Biochemist: The target is a nickel superoxide dismutase from Chloroflexota, with this sequence: MFNPIGWTKPEIAQAHCDIPCGIYDPVSAKIAAQTVQKMVLRMQALERPGDGDAAGFADYANKIARYVEVKEQHAETCKHELAVLWADYGWPNTPAGFDVHATFNSAIKLAGQCKQNVDMAKCEELVSACDAIAAAFWATKGETYSDPHSAARYGS

The starting minibinder is: MDLFEFAEYLAEQEFFNYYFGIVFEYAVNIAKNISEEEKKKLEEALHDLLKEALYIMEKYSKYYDDEDYEEYEKYKEEIKEYIESQ

Co-folded model of the target and the binder:
Amino acid sequence: MFNPIGWTKPEIAQAHCDIPCGIYDPVSAKIAAQTVQKMVLRMQALERPGDGDAAGFADYANKIARYVEVKEQHAETCKHELAVLWADYGWPNTPAGFDVHATFNSAIKLAGQCKQNVDMAKCEELVSACDAIAAAFWATKGETYSDPHSAARYGS
Amino acid sequence: MDLFEFAEYLAEQEFFNYYFGIVFEYAVNIAKNISEEEKKKLEEALHDLLKEALYIMEKYSKYYDDEDYEEYEKYKEEIKEYIESQ
Repeated sequence: MFNPIGWTKPEIAQAHCDIPCGIYDPVSAKIAAQTVQKMVLRMQALERPGDGDAAGFADYANKIARYVEVKEQHAETCKHELAVLWADYGWPNTPAGFDVHATFNSAIKLAGQCKQNVDMAKCEELVSACDAIAAAFWATKGETYSDPHSAARYGS
Repeated sequence: MDLFEFAEYLAEQEFFNYYFGIVFEYAVNIAKNISEEEKKKLEEALHDLLKEALYIMEKYSKYYDDEDYEEYEKYKEEIKEYIESQ
């Protein structure tokens, strides 16, 4: 049995009953990953205060701290949504060549790396991993995956 | 250790979020060229940032894998000890 990173296994497992959560969609993980990307973009675009501007520094530091907290929160949300999908979906009819355990393990590690760093390349890798997972998920249902609003959600 | 020396130490650590490290380093650089009145305001802002960093680290530390957890706990404890020593 898979134990989501950072959760206490016995207490999570004890919540099981005859009525499992039956609604799964990888988009929740992708939206969280795109929120992490958005925070990196905002942090990198933020203007630094000029020399001798202590009040400007206070405002800058406050904004960075707020962006970092949102990034931490949504990186954890992304890991959580991936872990739930990995542990609970069961992965029926898995497409040929899709290694469920390797893919989810790698994606969760990417989310952790995005949490600790301001790294747009890692964020792009995480979003790509979420897209690969989503494509595999919808293939298990006989559907073709697309996310036509992805760019509009991310925006600048 | 004074606040700017601690901030410089933290800024040198690869573990920290890059933008936290940049902010710590920038505060150290600004402090060299301002009045004592403005430096006091900068110290207050930097102290608040340390408290926010500690808050974030405490809130999210339980979700790290074993390798990241040890390093996260190390710096979390260093910041906590510094704040408590003030």

Structural biologist: All the structures and outcomes here are computed predictions, plausible but unconfirmed by measurement.

Biochemist: What does Leu49Lys do, in the binder's third helix?

Structural biologist: It ranks worse than the starting design, which remains the parent sequence. The edit trades a hydrophobic side chain for a positive one, but neither design can be placed reliably on the target, so contacts cannot explain the loss.

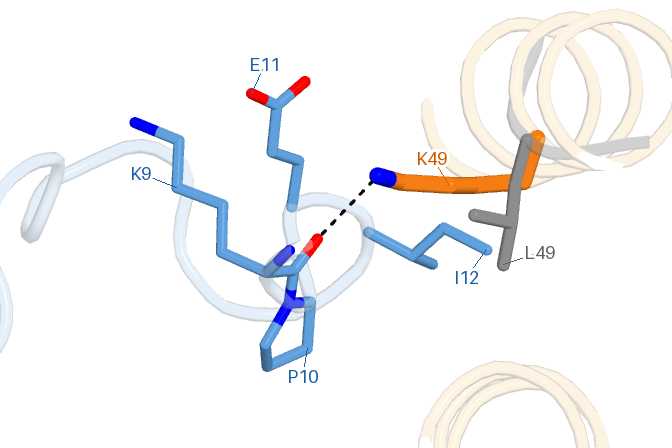
Leu49Lys near target Lys9, Pro10, Glu11 and Ile12, with the old binder overlaid on the new pose, the old side chain gray, the new one orange and target residues blue. The close-ups each come from a single predicted structure, whose polar contacts are dashed; the text follows the consensus of the predictions, so the two can differ.

Biochemist: What about Tyr60Met, in a binder loop?

Structural biologist: That is a predicted loss, so Tyr60 stays. Methionine gives up the aromatic ring and its hydrogen-bonding hydroxyl, though with both placements uncertain, I cannot say which matters.

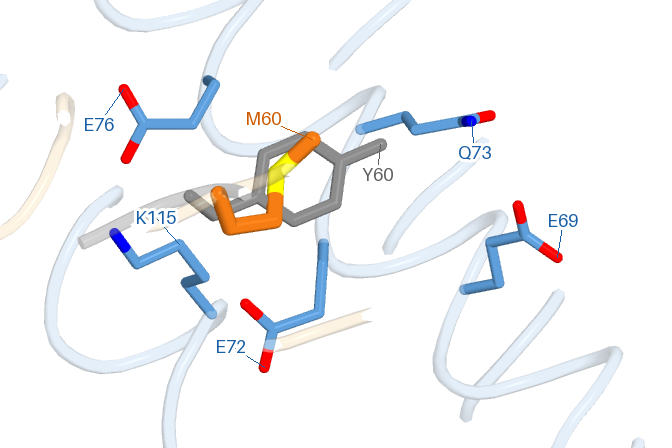
Tyr60Met with target Glu69, Glu72, Gln73, Glu76 and Lys115.

Biochemist: And Tyr63Pro, further along that loop?

Structural biologist: It ranks about the same and is not carried forward. Proline restricts the backbone, but the binder still finds no convincing position on the target.

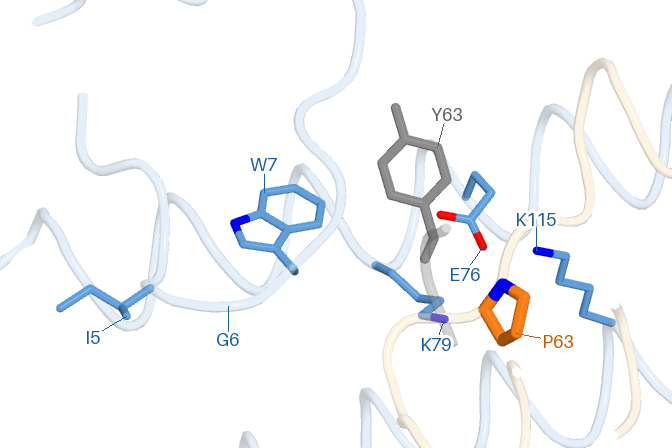
Tyr63Pro with target Trp7, Glu76, Lys79 and Lys115.

Biochemist: How does Ile34Met fare, in the loop after the binder's second helix?

Structural biologist: This variant is expected to be a stronger binder and becomes the parent sequence. With isoleucine the placement is unresolved, whereas Met34 rests against target Gly52 and Ala54. A flexible, unbranched side chain may settle more easily over such small residues.

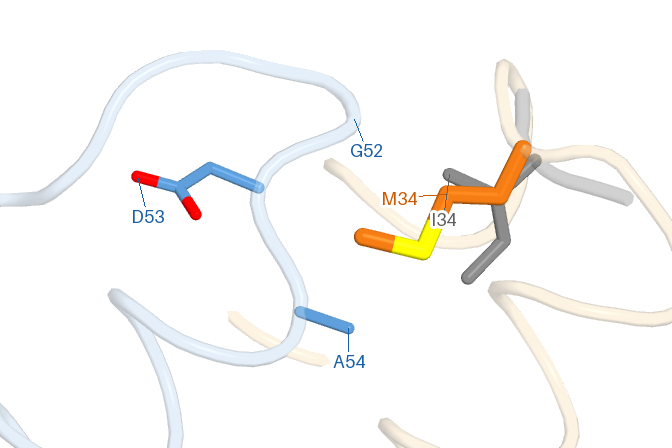
Ile34Met with target Gly52, Asp53 and Ala54.

Biochemist: What happens with Val23His, in the second helix?

Structural biologist: It ranks far worse, and we keep valine. Binder Val23 nestles among target Phe57, Tyr60, Ala61 and Ile64, a largely hydrophobic patch. With histidine the model no longer places the binder reliably, probably because a larger, polar ring fits that patch poorly.

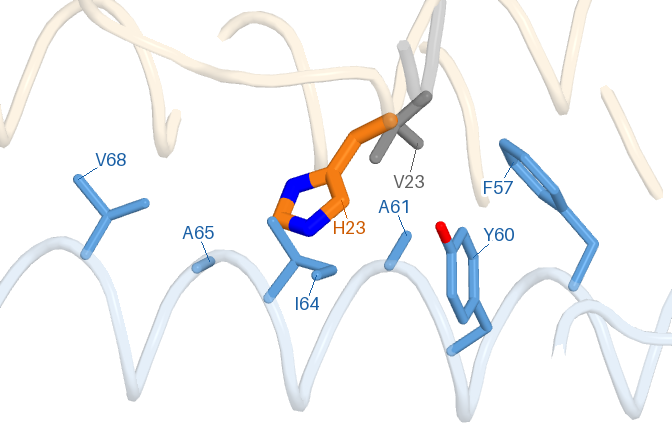
Val23His overlaid on the earlier pose, with target Phe57, Tyr60, Ala61 and Ile64.

Biochemist: And Ile30Met, in the same helix?

Structural biologist: A predicted gain, so it joins the parent sequence. Binder Ile30 touches target Asp51 and Phe57, while methionine keeps Phe57 and meets Gly52 and Asp53 instead. Binder Tyr26 loses its contact with Phe57, but methionine's reach and flexibility may suit the junction of target loop and helix well enough to compensate.

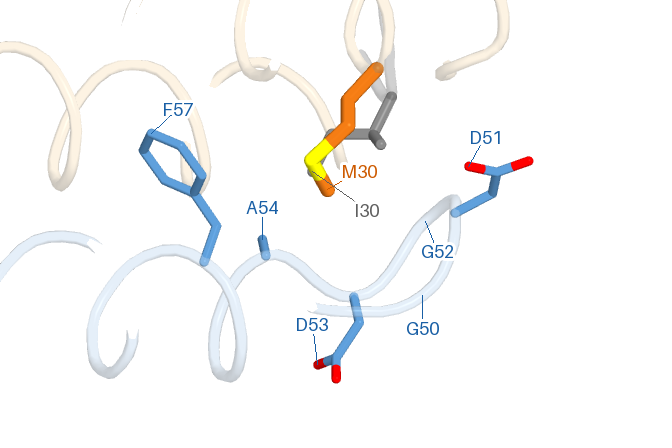
Ile30Met with target Asp51, Gly52, Asp53 and Phe57.

Biochemist: What does Glu38Ile do, in the third helix?

Structural biologist: The predicted loss is large, and Glu38 stays. The glutamate only grazes target Ala54, whereas isoleucine lies against Gly52. Binder Lys41 gains contact with Ala54, and binder Tyr19 trades target Gln116 for Met43 and Val118. These contacts don't explain the loss, though a hydrophobic, beta-branched residue may be unfavorable at this helical position.

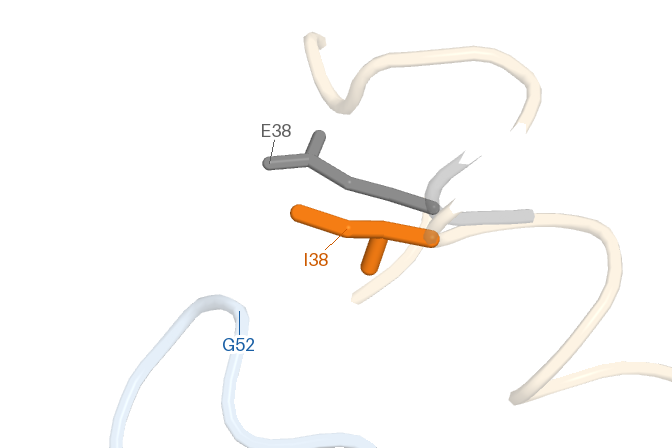
Glu38Ile with target Gly52.

Biochemist: How about Leu42Phe, one turn further on?

Structural biologist: It is expected to be a much weaker binder, so leucine is retained. Binder Leu42 sits against target Phe57, and with phenylalanine the docking becomes uncertain. Both are hydrophobic, which suggests that the shape of the side chain matters here.

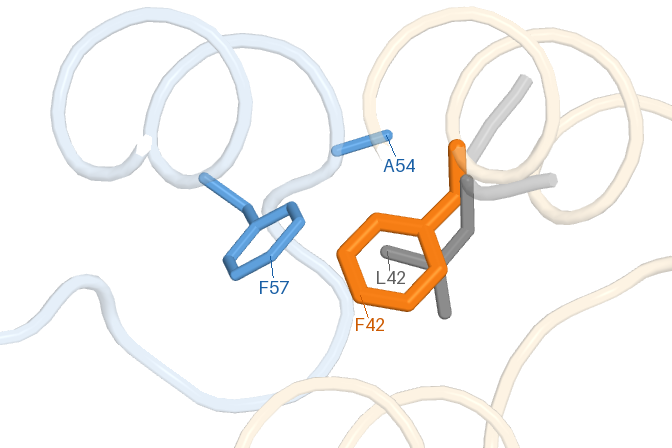
Leu42Phe with target Ala54 and Phe57.

Biochemist: What comes of Ser61Asp, in the loop after the third helix?

Structural biologist: The ranking is essentially unchanged, and the parent sequence keeps serine. Neither side chain engages the target consistently. Binder Tyr19 picks up a hydrogen bond to target Glu72, without apparent benefit.

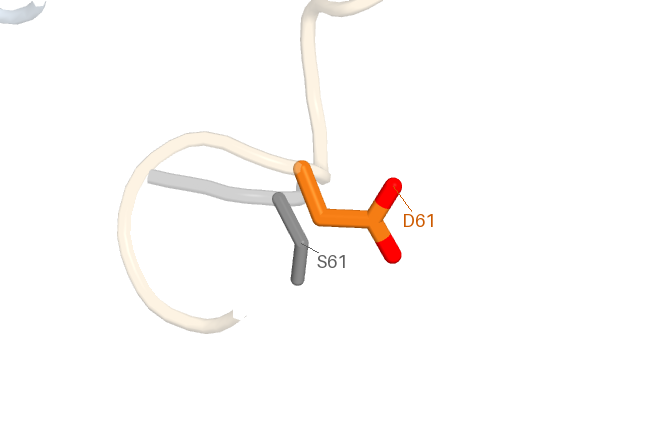
Ser61Asp, with no target residue near enough to be drawn.

Biochemist: And Leu49Asp, back in the third helix?

Structural biologist: That ranks far worse and is dropped. In the parent sequence, Leu49 leans on target Ala61, but with aspartate there is no dependable placement. Lysine also lost ground here, so this position probably needs a nonpolar surface rather than a charge of either sign.

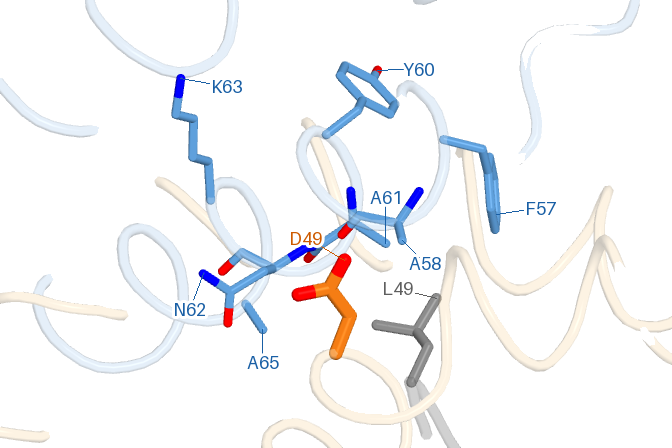
Leu49Asp overlaid on the earlier pose, with target Ala58, Ala61, Asn62 and Ala65.

Biochemist: What about the charge reversal Glu52Lys, in that same helix?

Structural biologist: It ranks better, giving us a new parent sequence. Binder Glu52 touches target Ala65, and lysine preserves that contact while adding a hydrogen bond to Asn62. Its long stem can cover the alanine as its amino group reaches a polar partner, which plausibly helps. Binder Tyr19 also gains contact with target Met43 and Val118.

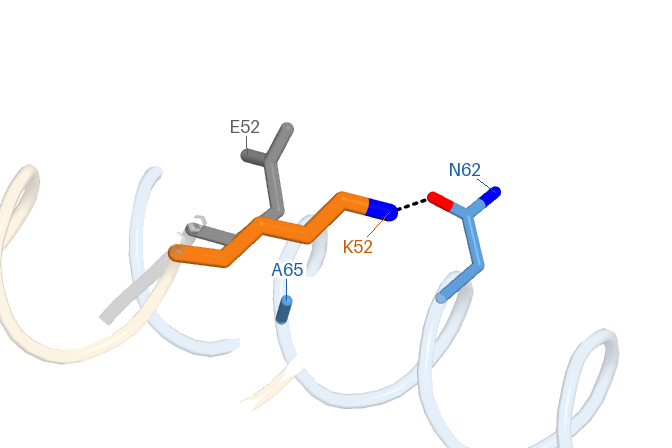
Glu52Lys with target Asn62 and Ala65.

Biochemist: How does Leu42Met turn out?

Structural biologist: It brings a large predicted loss, so Leu42 stays. In place of leucine's contact with target Phe57, we get a binder with no well-defined position. Since both a rigid ring and a flexible chain fare badly here, I infer that leucine's compact, branched shape is what fits.

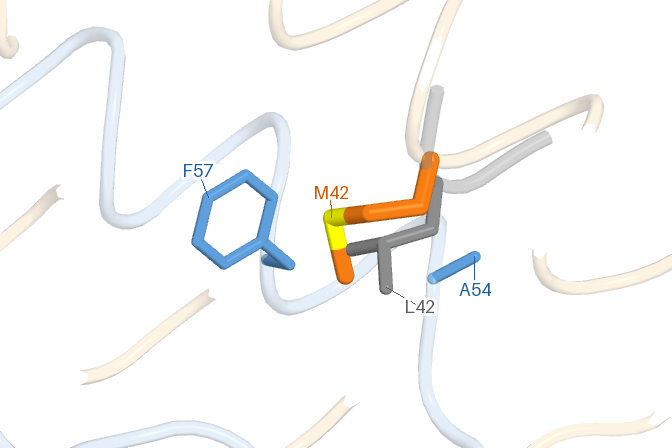
Leu42Met overlaid on the earlier pose, with target Ala54 and Phe57.

Biochemist: What happens with Tyr19Ser + Ser61Asp + Lys62Glu together?

Structural biologist: This variant is expected to be a much stronger binder, and all three edits enter the parent sequence. In the second helix, Tyr19 lies against target Met43 and Val118, while the smaller serine touches Val68 and hydrogen bonds to Lys71. Nearby, binder Asn17 gains a hydrogen bond to target Glu72, and binder Ile22 takes over Val118. Binder Tyr18 leaves Val118 and forms a backbone-to-backbone hydrogen bond with Gln116. Binder Phe20 and Val23 lose target Ala65 and Ala61, respectively.

In the binder loop, Ser61 and Lys62 have no consistent partners. Now Asp61 makes a backbone hydrogen bond to target Glu76. Glu62 makes backbone hydrogen bonds to Glu76 and Lys79, lies against Glu76 and His80, and hydrogen bonds to His80, although its negative charge is close to that of Glu76.

Biochemist: Can any one edit take the credit?

Structural biologist: No. Ser61Asp alone made little difference in an earlier parent sequence, and the others are not tested separately. Removing the bulky tyrosine may let the helix reseat while the loop engages, but that is an inference.

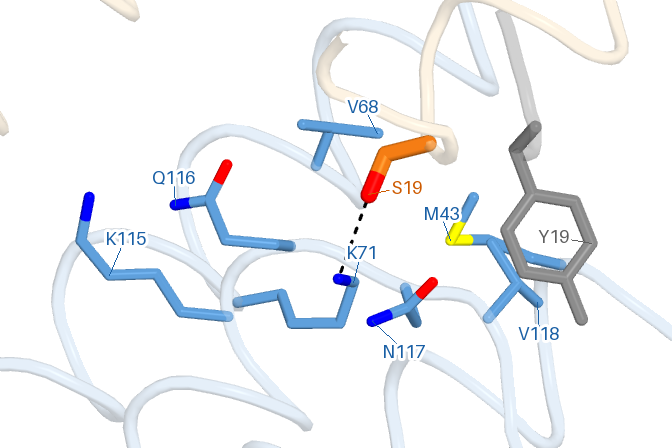
Tyr19Ser with target Met43, Val68, Lys71, Gln116 and Val118.

Biochemist: What does Lys59Asn do, at the end of the third helix?

Structural biologist: It ranks worse, so we keep lysine. Binder Lys59 forms a salt bridge with target Glu69, while the shorter, neutral asparagine finds no lasting partner, a likely reason for the loss. Binder Phe20 regains target Ala65, but binder Leu46, Asp65 and Tyr72 lose target Phe57, Ile108 and Gln116, respectively.

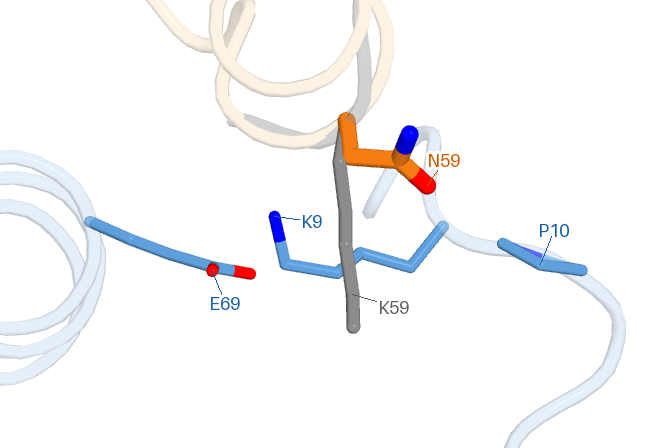
Lys59Asn with target Lys9, Pro10 and Glu69.

Biochemist: And Phe20Tyr, in the second helix?

Structural biologist: The variant is expected to be a weaker binder and is set aside. Binder Phe20 touches target Val68, and tyrosine touches Ala65 as well, but the binder moves on the target. It gains nonpolar contacts, including Tyr18 with target Val118 and Val23 with Ala61. However, binder Ser19 leaves Val68, and the hydrogen bonds from Asn17 to Glu72 and from Tyr18 to Gln116 disappear. Accommodating the added hydroxyl may cost these neighboring interactions.

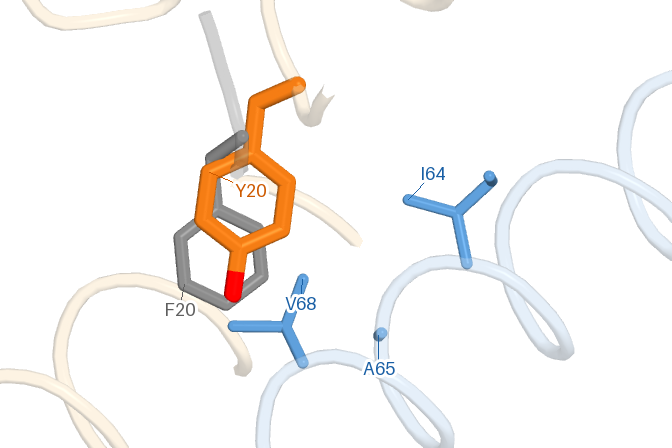
Phe20Tyr with target Ile64, Ala65 and Val68.

Biochemist: How does Lys41Trp fare, in the third helix?

Structural biologist: The predicted loss is large, and Lys41 stays. Both side chains merely brush target Ala54, so the big ring adds little there. Binder Phe20, Tyr26 and Ile56 gain target Ala65, Phe57 and Val68, respectively, while Ile22, Met30 and Leu46 lose Val118, Pro49 and Phe57. That reshuffling does not clearly account for so large a drop.

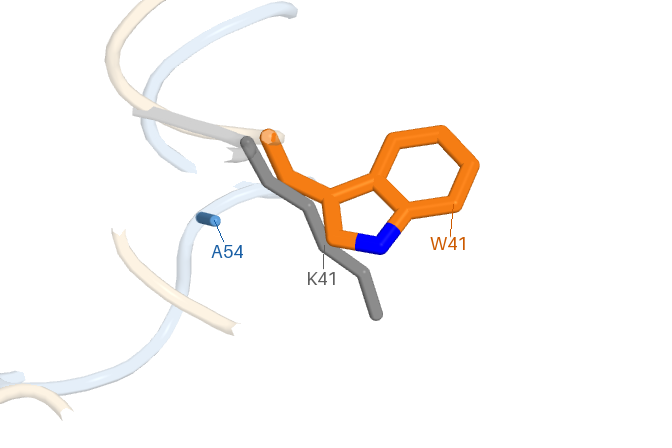
Lys41Trp with target Ala54.

Biochemist: Which design comes out best overall?

Structural biologist: The one carrying Tyr19Ser + Ile30Met + Ile34Met + Glu52Lys + Ser61Asp + Lys62Glu. It ranks far better than the start, and its interface is confidently predicted. Its sequence is: MDLFEFAEYLAEQEFFNYSFGIVFEYAVNMAKNMSEEEKKKLEEALHDLLKKALYIMEKYDEYYDDEDYEEYEKYKEEIKEYIESQ

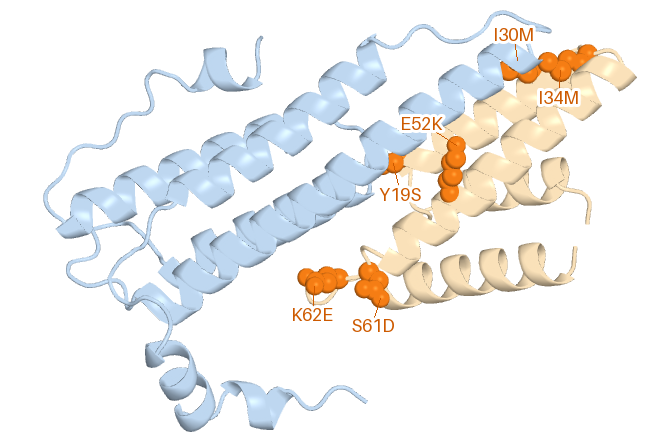
The whole final complex, with the target pale blue, the binder pale orange and side chains that differ from the start shown as orange spheres.

Biochemist: So what does this target want from a binder?

Structural biologist: The predictions favor a closely fitted hydrophobic core around target Phe57 and Ala61, supplied by binder Val23, Ala27, Leu42, Ala45, Leu46 and Leu49. They favor a small nonpolar residue at 23, leucine at 42 and 49, and flexible methionines at 30 and 34 beside the target loop from Pro49 to Gly52.

Further along the target, they favor phenylalanine at binder position 20 against Val68, and lysines at 52 and 59 to reach Asn62 and Glu69. Binder Tyr60 also hydrogen bonds to Glu69, and binder Asp65 pairs with Lys79. Ser19, Asp61 and Glu62 are favored as a set, with the serine meeting target Lys71 and the loop engaging Glu76, Lys79 and His80.

The predictions argue against charge at binder position 49, histidine at 23, phenylalanine or methionine at 42, a hydroxyl on the ring at 20, and losing the salt bridge at 59. They also discourage hydrophobic replacements at the peripheral positions 38 and 41, where the polar originals rank far better despite hardly meeting the target.